A lysine on an exposed turn marks one end of this site on a lipoyl-binding domain-containing protein from Alphaproteobacteria. In domains of this family, that lysine normally carries the lipoyl cofactor.

The target sequence is: MSDLKDITLPDLGEGVTEATLVEWLVETGAAFKAGDTLVEIMTDKVSMEVDAAEDGTLVETLVANDTEVAAGTILGQYRPAGA

The starting binder is an antibody Fv: VH: QVQLTESGPGLVAPSQSLSITCTVSGFTLSLTRMHWVRQPPGKGLEWLVVISHKGDKYYNSALKSRLSISKDNSKSQVFLKMNSLQTDDTAMYYCARLSQMDYWGQGTTLTVSS VL: DIELTQSPATLSVTPGDSVSLSCRASQSVEIFLHWYQQKSHESPRLLIKYASQSASGIPSRFSGSGSGTDFTLSINSVETEDFGMYFCQQNVLGRLTFGGGTKLEIK

Folding the sequences together gives this model.
Amino acid sequence: MSDLKDITLPDLGEGVTEATLVEWLVETGAAFKAGDTLVEIMTDKVSMEVDAAEDGTLVETLVANDTEVAAGTILGQYRPAGA
Amino acid sequence: QVQLTESGPGLVAPSQSLSITCTVSGFTLSLTRMHWVRQPPGKGLEWLVVISHKGDKYYNSALKSRLSISKDNSKSQVFLKMNSLQTDDTAMYYCARLSQMDYWGQGTTLTVSS
Amino acid sequence: DIELTQSPATLSVTPGDSVSLSCRASQSVEIFLHWYQQKSHESPRLLIKYASQSASGIPSRFSGSGSGTDFTLSINSVETEDFGMYFCQQNVLGRLTFGGGTKLEIK
């Protein structure tokens, strides 16, 4: 089984069922640090940052820029920084 | 580990300009939205300005004519300038990252006095 | 700009009490409302992001609820280290505002 973790669209709150993935800020294969913004999402009125929970490497983007997504959608996958 | 550190002049005379620097480490400035916030002594927090990862800027509307923000990603630094200082600009000045401001600097005090 | 009104201005409690702090927005901010604690002579510390999500390392006695215009920060069983100022903040429409704060003091 892979050591990959999902990058998931967070809960957008009651009454908000979809958002747009505006832009991936990290390229596939690039390393990132905890706190780095990985992707920018937009709801009806505001952009929000989906940030890295830990150091890692972006392995795959599953949703393209400018694509509508629902809450809980897996946006991409990363490999956590290991030993 | 994430660290933000503000540095500034401390004391400035009225009508002059403020320049303060936020130096960051432990994260990638070119991927991160950055804010300036101030707090007058004994008072609440006042948001000043944000610079997005790609350099877009949004200002507190009441202060926009006096503020500017810039950054240098290669030096991991964010810069705030404020013109036409008055005594009521006396405050602690903070930088913070992200719109949910999960990390703040320790702040730098500005006193505007003759 | 969106005005955030926090109430009460001051809340005096005995350790062990449970309390609720209110933040009311002048127009809907959806879930884009965050809560901060500020102890004397310290920088603010993020407690709750996006109305209800706990920030990293925050004790479970802190929780947030609400959406739209009415938001609540709850502290279950207040401890002596909890006293200080509490601020809410919104980031809708590209410009941010803070509430005026609630002072939590321990009797």
């Amino acid at each position: 089984m892979s050591d990959l973790k999902d990058i998931t669209l967070p809960d957008l709150g009651e009454g908000v069922t979809e958002a747009t993935l505006v832009e991936w800020l990290v390229e596939t294969g690039a390393a990132f640090k905890a706190g780095d913004t990985l992707v920018e999402i937009m709801t009806d009125k505001v952009s929000m940052e989906v940030d890295a929970a830990e150091d890692g490497t972006l392995v795959e983007t599953l949703v393209a820029n400018d694509t509508e997504v629902a809450a809980g959608t897996i946006l991409g996958q990363y490999r956590p920084a290991g030993a | 580990q994430v660290q933000l550190t503000e540095s500034g002049p401390g004391l400035v005379a009225p009508s002059q300009s403020l320049s303060i620097t936020c130096t960051v480490s432990g994260f990638t400035l070119s991927l991160t939205r950055m804010h300036w916030v101030r707090q007058p002594p004994g008072k609440g927090l006042e948001w000043l300005v944000v610079i997005s990862h790609k350099g877009d800027k949004y200002y507190n509307s009441a202060l926009k004519s006096r503020l500017s923000i810039s950054k240098d990603n290669s030096k991991s630094q964010v810069f705030l300038k404020m013109n036409s200082l008055q005594t009521d600009d006396t405050a602690m000045y903070y930088c913070a990252r992200l719109s949910q401001m999960d990390y703040w600097g320790q702040g730098t005090t500005l006193t505007v006095s003759s | 700009d969106i005005e955030l009104t926090q109430s009460p201005a001051t809340l005096s409690v005995t350790p062990g009490d449970s309390v609720s702090l209110s933040c009311r927005a002048s127009q809907s901010v959806e879930i884009f409302l965050h809560w901060y604690q500020q102890k004397s002579h310290e920088s603010p510390r993020l407690l709750i992001k996006y109305a209800s999500q706990s920030a990293s390392g925050i004790p479970s006695r802190f929780s947030g609820s609400g959406s739209g215009t009415d938001f609540t920060l709850s502290i279950n069983s207040v401890e002596t280290e909890d006293f200080g100022m509490y601020f809410c903040q919104q980031n809708v429409l590209g410009r941010l505002t803070f509430g005026g704060g609630t002072k939590l003091e321990i009797k």

Numbering runs sequentially along each chain. Binder residues are marked VH or VL, and all others belong to the target. All structures and effects on binding here are a prediction model's informed guesses, not measurements.

At the start, VL covers the lysine, Lys45, and nearby Leu12, Val46 and Met48. VH faces Leu25, Thr37 and the acidic Asp36, Glu40, Glu49 and Asp51. Each trial modifies the baseline, meaning the best design so far.

Trial 1 is VH Leu31→Phe + VH Leu98→Phe. The first leucine rests against Leu25 and Asp36 and makes a backbone hydrogen bond to Thr37, while the second lies against Asp51. The pair is predicted to underperform the baseline. No reliable complex emerges, perhaps because one or both rings are too bulky.

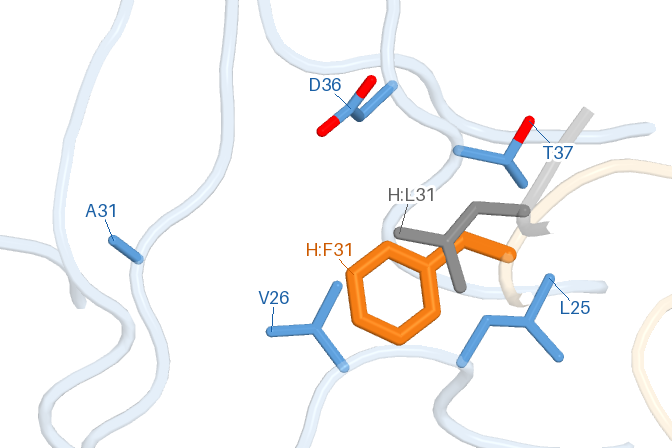
VH Leu31→Phe near Leu25, Asp36 and Thr37, with the old side chain gray, the new one orange and target residues blue. Dashes in these pictures mark polar contacts in a single prediction; a bond that most other predictions lack is treated as absent in the text.

Trial 2 is VH Thr32→His + VH His53→Tyr + VH Lys54→Arg. The threonine grazes Thr37, the histidine leans on Leu25, and the lysine just reaches Glu23. Predicted affinity goes down. The model cannot place this variant with confidence, so no contact explains the loss.

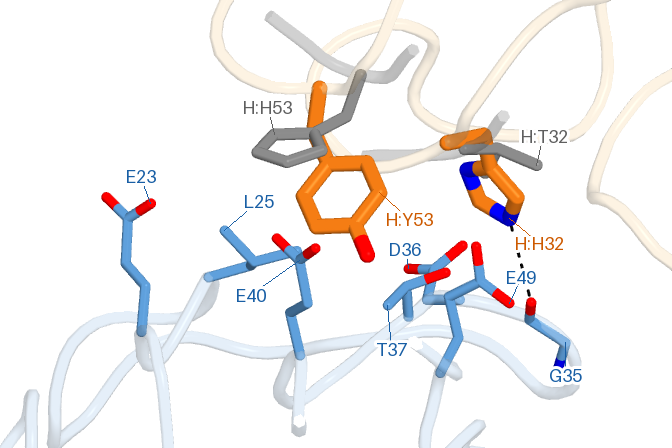
VH His53→Tyr + VH Thr32→His near Leu25, Asp36 and Thr37.

Trial 3 is VH Arg33→Tyr + VH Leu98→Phe. The arginine forms salt bridges with Glu40 and Glu49, and the leucine meets Asp51. The model suggests that the pair hinders recognition. The binding geometry is uncertain, but trading a positive charge for a ring plausibly suits this acidic surface poorly.

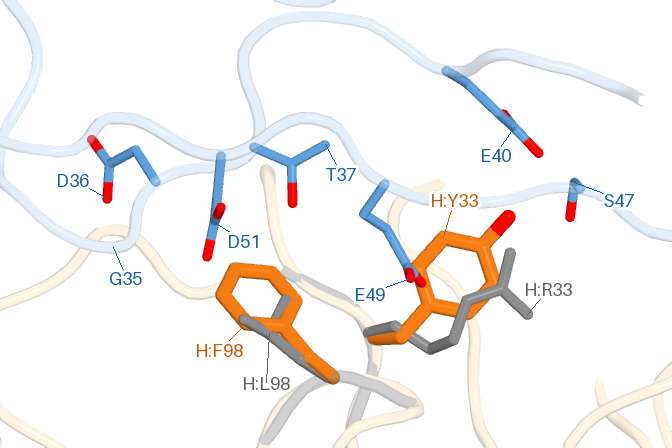
VH Arg33→Tyr + VH Leu98→Phe, laid onto the earlier design's pose, near Glu40, Glu49 and Asp51.

Trial 4 is VH Arg33→Lys + VH Leu98→Ser + VL Phe32→Asn. It revisits the same VH pair, along with a ring covering Val46 and Met48. With these substitutions the modelled complex strengthens, and it becomes the baseline. VH Lys33 bridges to Glu49, VH Ser98 hardly reaches the target, and VL Asn32 keeps Val46. VH Ser99 gains hydrogen bonds to Glu49, and VH Lys54 a salt bridge to Glu23, although VH Leu31 loses its bond to Thr37. Smaller side chains may let the polar groups approach more closely.

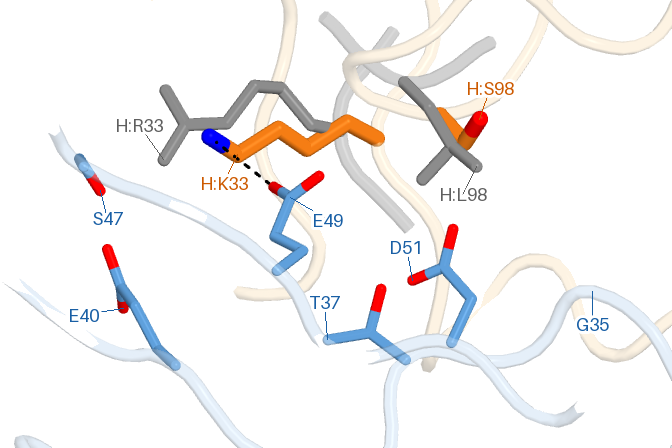
VH Arg33→Lys + VH Leu98→Ser near Glu40, Glu49 and Asp51.

Trial 5 is VH Lys33→Thr + VL Asn32→Leu + VL Tyr50→Trp. The lysine pairs with Glu49, the asparagine contacts Val46, and the tyrosine covers Met48 while hydrogen bonding to the Glu49 backbone. In their presence, predicted binding appears greatly diminished. No dependable structure results, though losing both the charge and the hydroxyl that hold Glu49 is a likely cost.

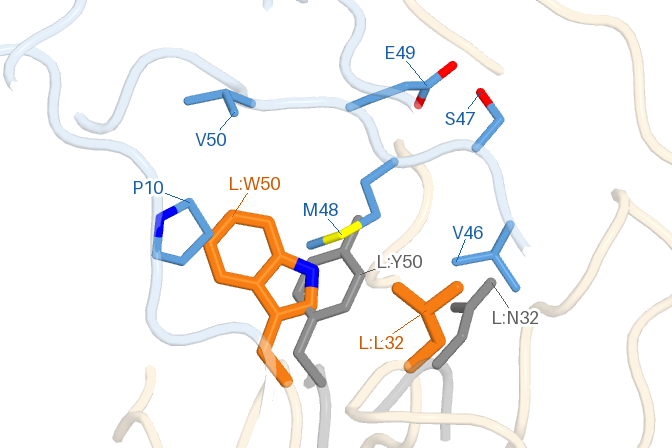
VL Tyr50→Trp + VL Asn32→Leu near Val46, Met48 and Glu49.

Trial 6 is VH Phe27→Ile + VH Lys33→Gly + VH Ser99→Thr. The phenylalanine skims Lys33, Ala34 and Asp36, while the lysine and serine both hold Glu49. The set is predicted to fall far below the baseline. Its placement is unresolved, and the missing positive charge is again a suspect.

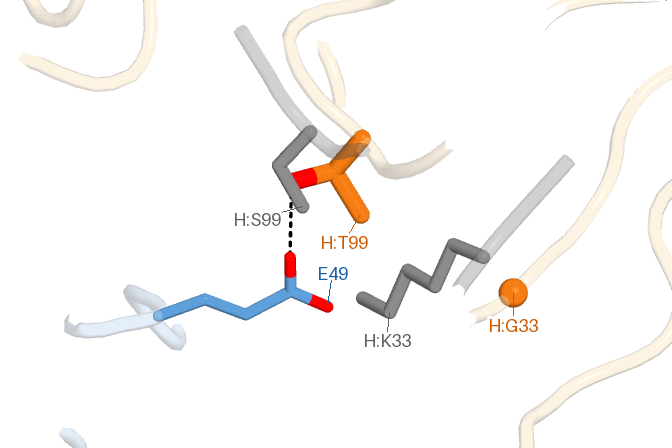
VH Ser99→Thr + VH Lys33→Gly beside Glu49.

Trial 7 is VH Thr32→His + VH His53→Tyr + VH Gln100→Lys. The threonine brushes Gly35 and Asp36, the histidine sits on Leu25, and the glutamine only skirts Glu49 and Asp51. Predicted affinity rises sharply, and all three carry forward. VH His32 lies against Asp36 and hydrogen bonds to it, while VH Thr28 lets go. VH Tyr53 spans Leu25 and Thr37, and VH Lys100 bridges to Glu49 and Asp51. VH Lys33 gains Glu40, and VH Leu31 regains Thr37. Better charge matching probably helps. The first two substitutions also appear in trial 2, so their effect seems to depend on the surrounding residues.

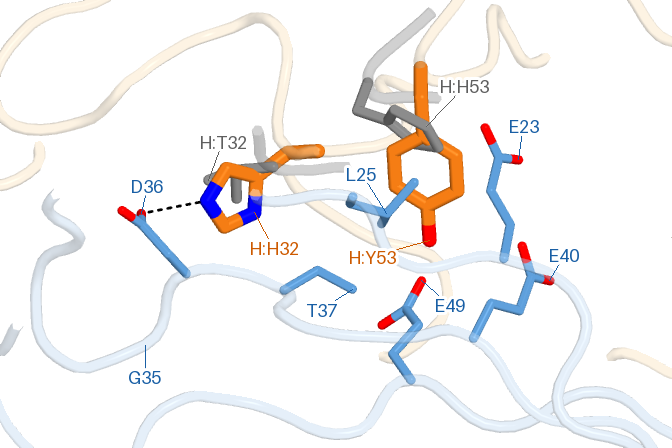
VH His53→Tyr + VH Thr32→His near Leu25, Asp36, Thr37 and Glu40.

Trial 8 is VH Tyr53→Val + VL Val29→Ile + VL Tyr50→Asn. The VH tyrosine covers Leu25 and Thr37, the valine grazes Val46, and the VL tyrosine holds Met48 and the Glu49 backbone. The model suggests that recognition suffers badly. VH Val53 keeps only Leu25, VL Ile29 remains peripheral, and VL Asn50 scarcely reaches Met48. The shorter replacements for the tyrosines probably leave gaps.

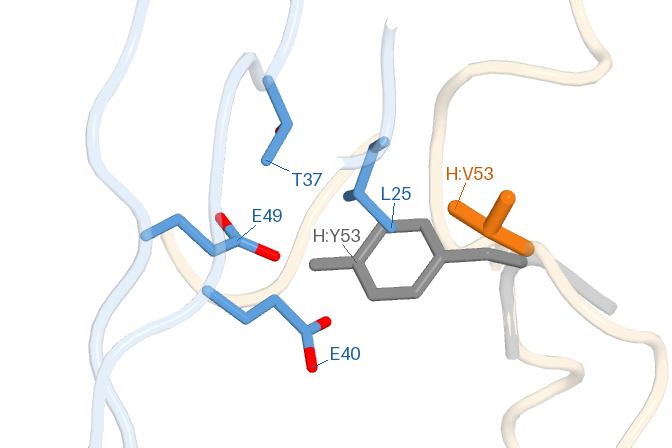
VH Tyr53→Val near Leu25, Thr37 and Glu40.

Trial 9 is VH His32→Asn + VH Ser98→Leu + VL Asn91→Tyr. The histidine engages Asp36, the serine brushes Glu49, and the asparagine has no steady contact. With this set the modelled complex weakens greatly. VH Asn32 keeps the hydrogen bond but loses the packing, VH Leu98 presses on Glu49, and VL Tyr91 skims Val46 and Ser47. Crowding a carboxylate with a nonpolar group may contribute.

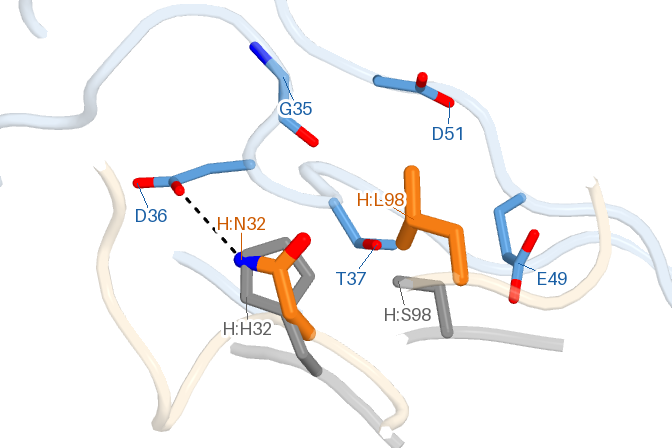
VH His32→Asn + VH Ser98→Leu near Asp36, Glu49 and Asp51.

Trial 10 is VH Gly26→Phe + VL Ser28→Asn + VL Tyr50→Val. The glycine and serine lightly touch Lys33 and Lys45 respectively, and the tyrosine holds Met48 and Glu49. Predicted binding appears diminished. VH Phe26 finds no steady partner, VL Asn28 settles against Lys45, and VL Val50 loses the hydrogen bond and most of the Met48 contact. That loss probably outweighs gains elsewhere, such as VL Glu30 reaching Val16.

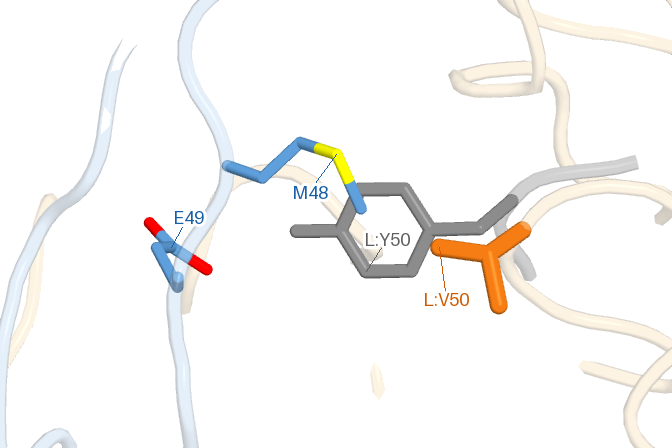
VL Tyr50→Val beside Met48 and Glu49.

Trial 11 is VH His32→Asn + VH Lys57→Ala + VL Glu30→Gly. The histidine holds Asp36, the lysine has no steady contact, and the glutamate hydrogen bonds to Thr43 and rests on Val46. The set is predicted to trail the baseline by a wide margin. The model finds no convincing arrangement, possibly because both chains lose contacts at once.

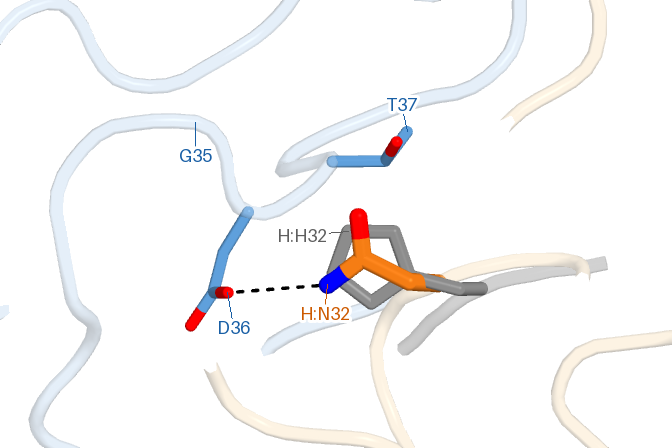
VH His32→Asn near Gly35, Asp36 and Thr37.

Trial 12 is VH Thr28→Val + VH Leu31→Ile + VL Tyr50→Trp. The threonine grazes Asp36, the leucine nestles among Leu25, Val26 and Asp36, and the tyrosine holds Met48 and Glu49. Predicted affinity drops steeply. VH Val28 disengages, VH Ile31 misses Val26, and VL Trp50 keeps Met48 without the Glu49 bond. VH Tyr53 also loses Thr37. Shape and hydrogen bonding seem to matter beyond hydrophobicity alone.

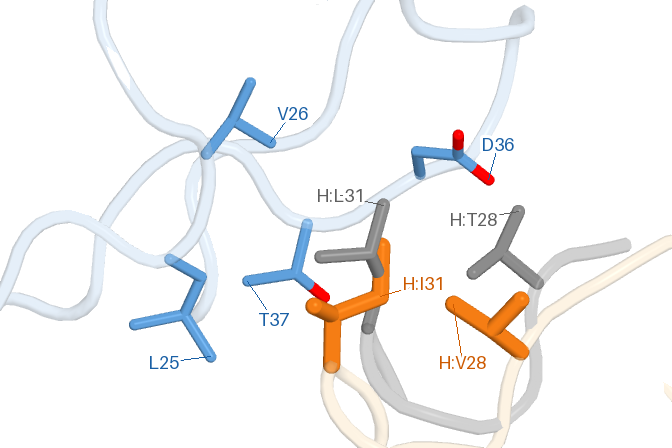
VH Leu31→Ile + VH Thr28→Val near Leu25, Val26 and Asp36.

Trial 13 is VH Gly26→Ser + VH Ser98→Phe + VL Val29→Thr. The old residues make only glancing contact, with Lys33, Glu49 and Val46 respectively. The model suggests that the set severely hinders recognition. No trustworthy complex forms, as in the earlier trials with VH Phe98, so that ring may simply lack room.

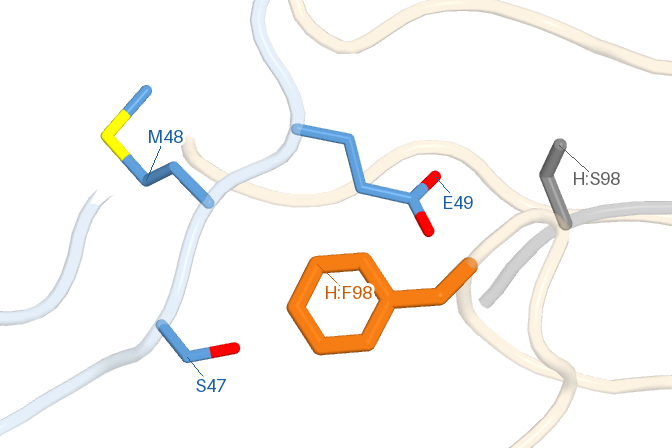
VH Ser98→Phe near Ser47, Met48 and Glu49.

Trial 14 is VH Thr28→Ile + VH Tyr53→Arg + VL Asn32→Val. The threonine brushes Asp36, the tyrosine covers Leu25 and Thr37, and the asparagine contacts Val46 and bonds to the Ser47 backbone. With these substitutions the modelled complex becomes much weaker. VH Ile28 disengages, VH Arg53 trades Thr37 for a salt bridge to Glu23, and VL Val32 trades its hydrogen bond for Met48. VH Leu31 loses its packing, which the added charge pairing apparently cannot offset.

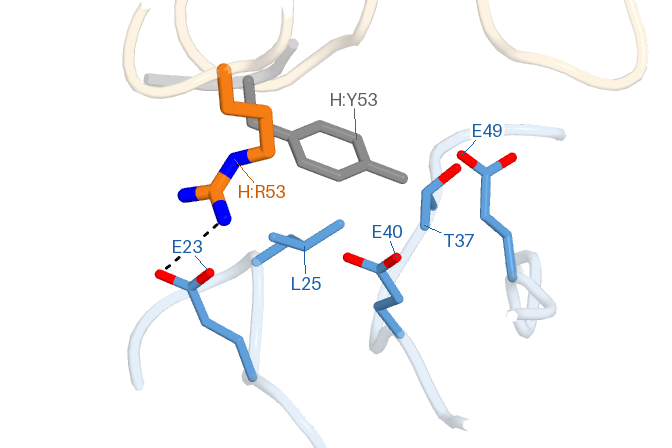
VH Tyr53→Arg near Glu23, Leu25 and Thr37.

Trial 15 is VH Ser30→Thr + VL Val29→Ile. The serine has no steady contact, and the valine grazes Val46. In their presence predicted binding appears enhanced, and the pair joins the baseline. Neither new residue adds a contact, but VH Tyr53 gains a hydrogen bond to Glu40. A subtle loop adjustment is possible, though the contacts do not show how.

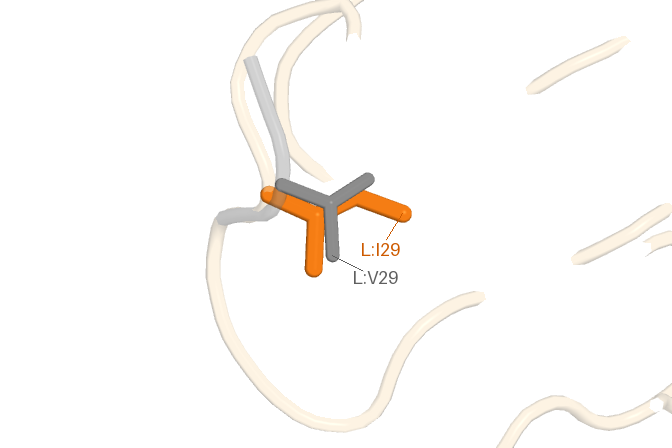
VL Val29→Ile, with no target residue close enough to be drawn.

Trial 16 is VH His32→Gln + VL Ser28→Gln + VL Ile31→Met. The histidine lies against Asp36, the serine skims Lys45, and the isoleucine contacts Leu12 and Met48. The set is predicted to underperform the baseline heavily. Both VL replacements keep the same partners, but VH Gln32 switches to the Gly35 backbone and VH Tyr53 loses Glu40. This hints that the histidine ring helps seat VH.

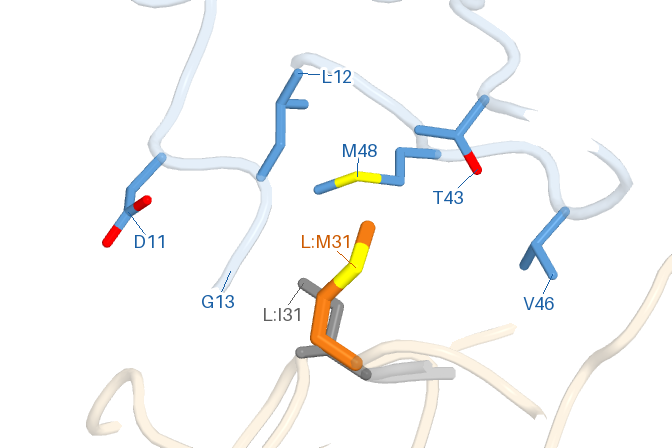
VL Ile31→Met near Leu12, Val46 and Met48.

Trial 17 is VH Leu31→Gly + VH Ser98→Asp + VH Ser99→Thr. The leucine contacts Leu25, Val26, Asp36 and Thr37, VH Ser98 brushes Thr37 and Glu49, and VH Ser99 bonds to Glu49. Predicted affinity falls a long way. VH Thr99 still holds Glu49, but VH Gly31 nearly loses contact. VH Asp98 bonds to Thr37 while sitting close to Glu49 and Asp51. Lost packing and charge repulsion probably both count.

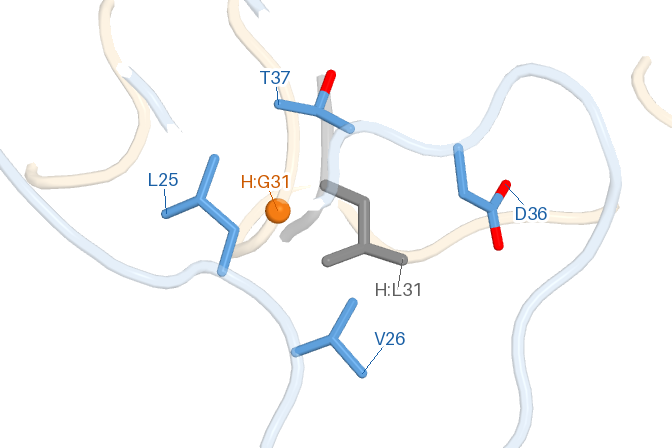
VH Leu31→Gly near Leu25, Val26, Asp36 and Thr37.

Trial 18 is VH Gly26→Asn + VL Ser28→Asn + VL Val92→Ser. The glycine grazes Lys33, while the serine brushes Lys45 and the valine rests against it. The model suggests that recognition is about unchanged, so the baseline stays. VH Asn26 has no steady contact, VL Asn28 lies along Lys45, and VL Ser92 bonds to its backbone. The exchanges at this edge seem to balance.

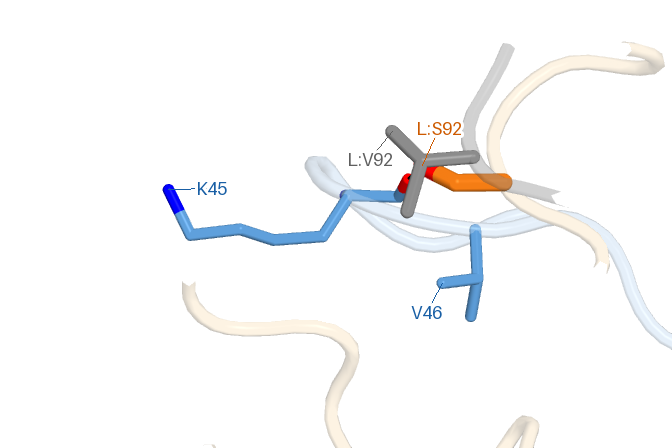
VL Val92→Ser beside Lys45 and Val46.

The best design overall comes from trial 15 and retains the substitutions of trials 4 and 7. It is predicted to bind far better than the start, with a confidently modelled interface.

Its sequence is: VH: QVQLTESGPGLVAPSQSLSITCTVSGFTLTLHKMHWVRQPPGKGLEWLVVISYKGDKYYNSALKSRLSISKDNSKSQVFLKMNSLQTDDTAMYYCARSSKMDYWGQGTTLTVSS VL: DIELTQSPATLSVTPGDSVSLSCRASQSIEINLHWYQQKSHESPRLLIKYASQSASGIPSRFSGSGSGTDFTLSINSVETEDFGMYFCQQNVLGRLTFGGGTKLEIK

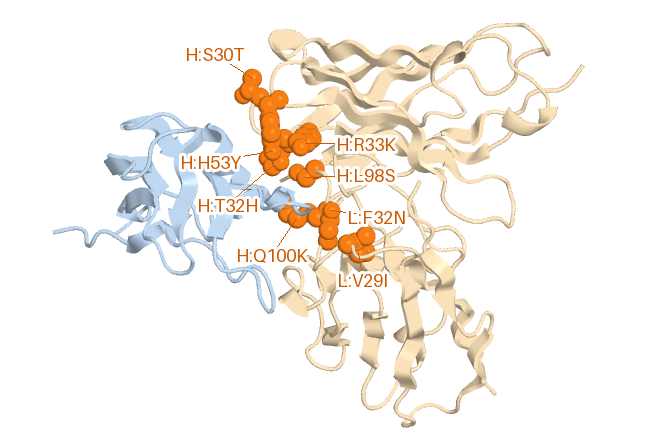
The final complex, with the target pale blue, the binder pale orange and side chains that differ from the start as orange spheres.

The predictions favor positive charge facing this target's acids: VH Lys33 at Glu40, VH Lys54 at Glu23, and VH Lys100 at Glu49 and Asp51. Between them, small, neutral serines suit VH positions 98 and 99. Closely fitted side chains carry the neighboring surface, with VH Leu31 at Leu25 and Val26, VH His32 at Asp36, and VH Tyr53 reaching Leu25, Thr37 and Glu40.

On VL, the predictions favor Tyr50, whose ring covers Met48 while it hydrogen bonds to the Glu49 backbone. VL Ile31 meets Leu12 and Met48, VL Glu30 and VL Asn32 hold the Thr43 and Val46 region, and the edge at Lys45 appears more tolerant.

Since substitutions come in sets, no single effect is isolated. Even so, the predictions argue against bulk or negative charge at VH position 98, removing the charge at VH position 33, and replacing VH Leu31, VH His32 or either interface tyrosine.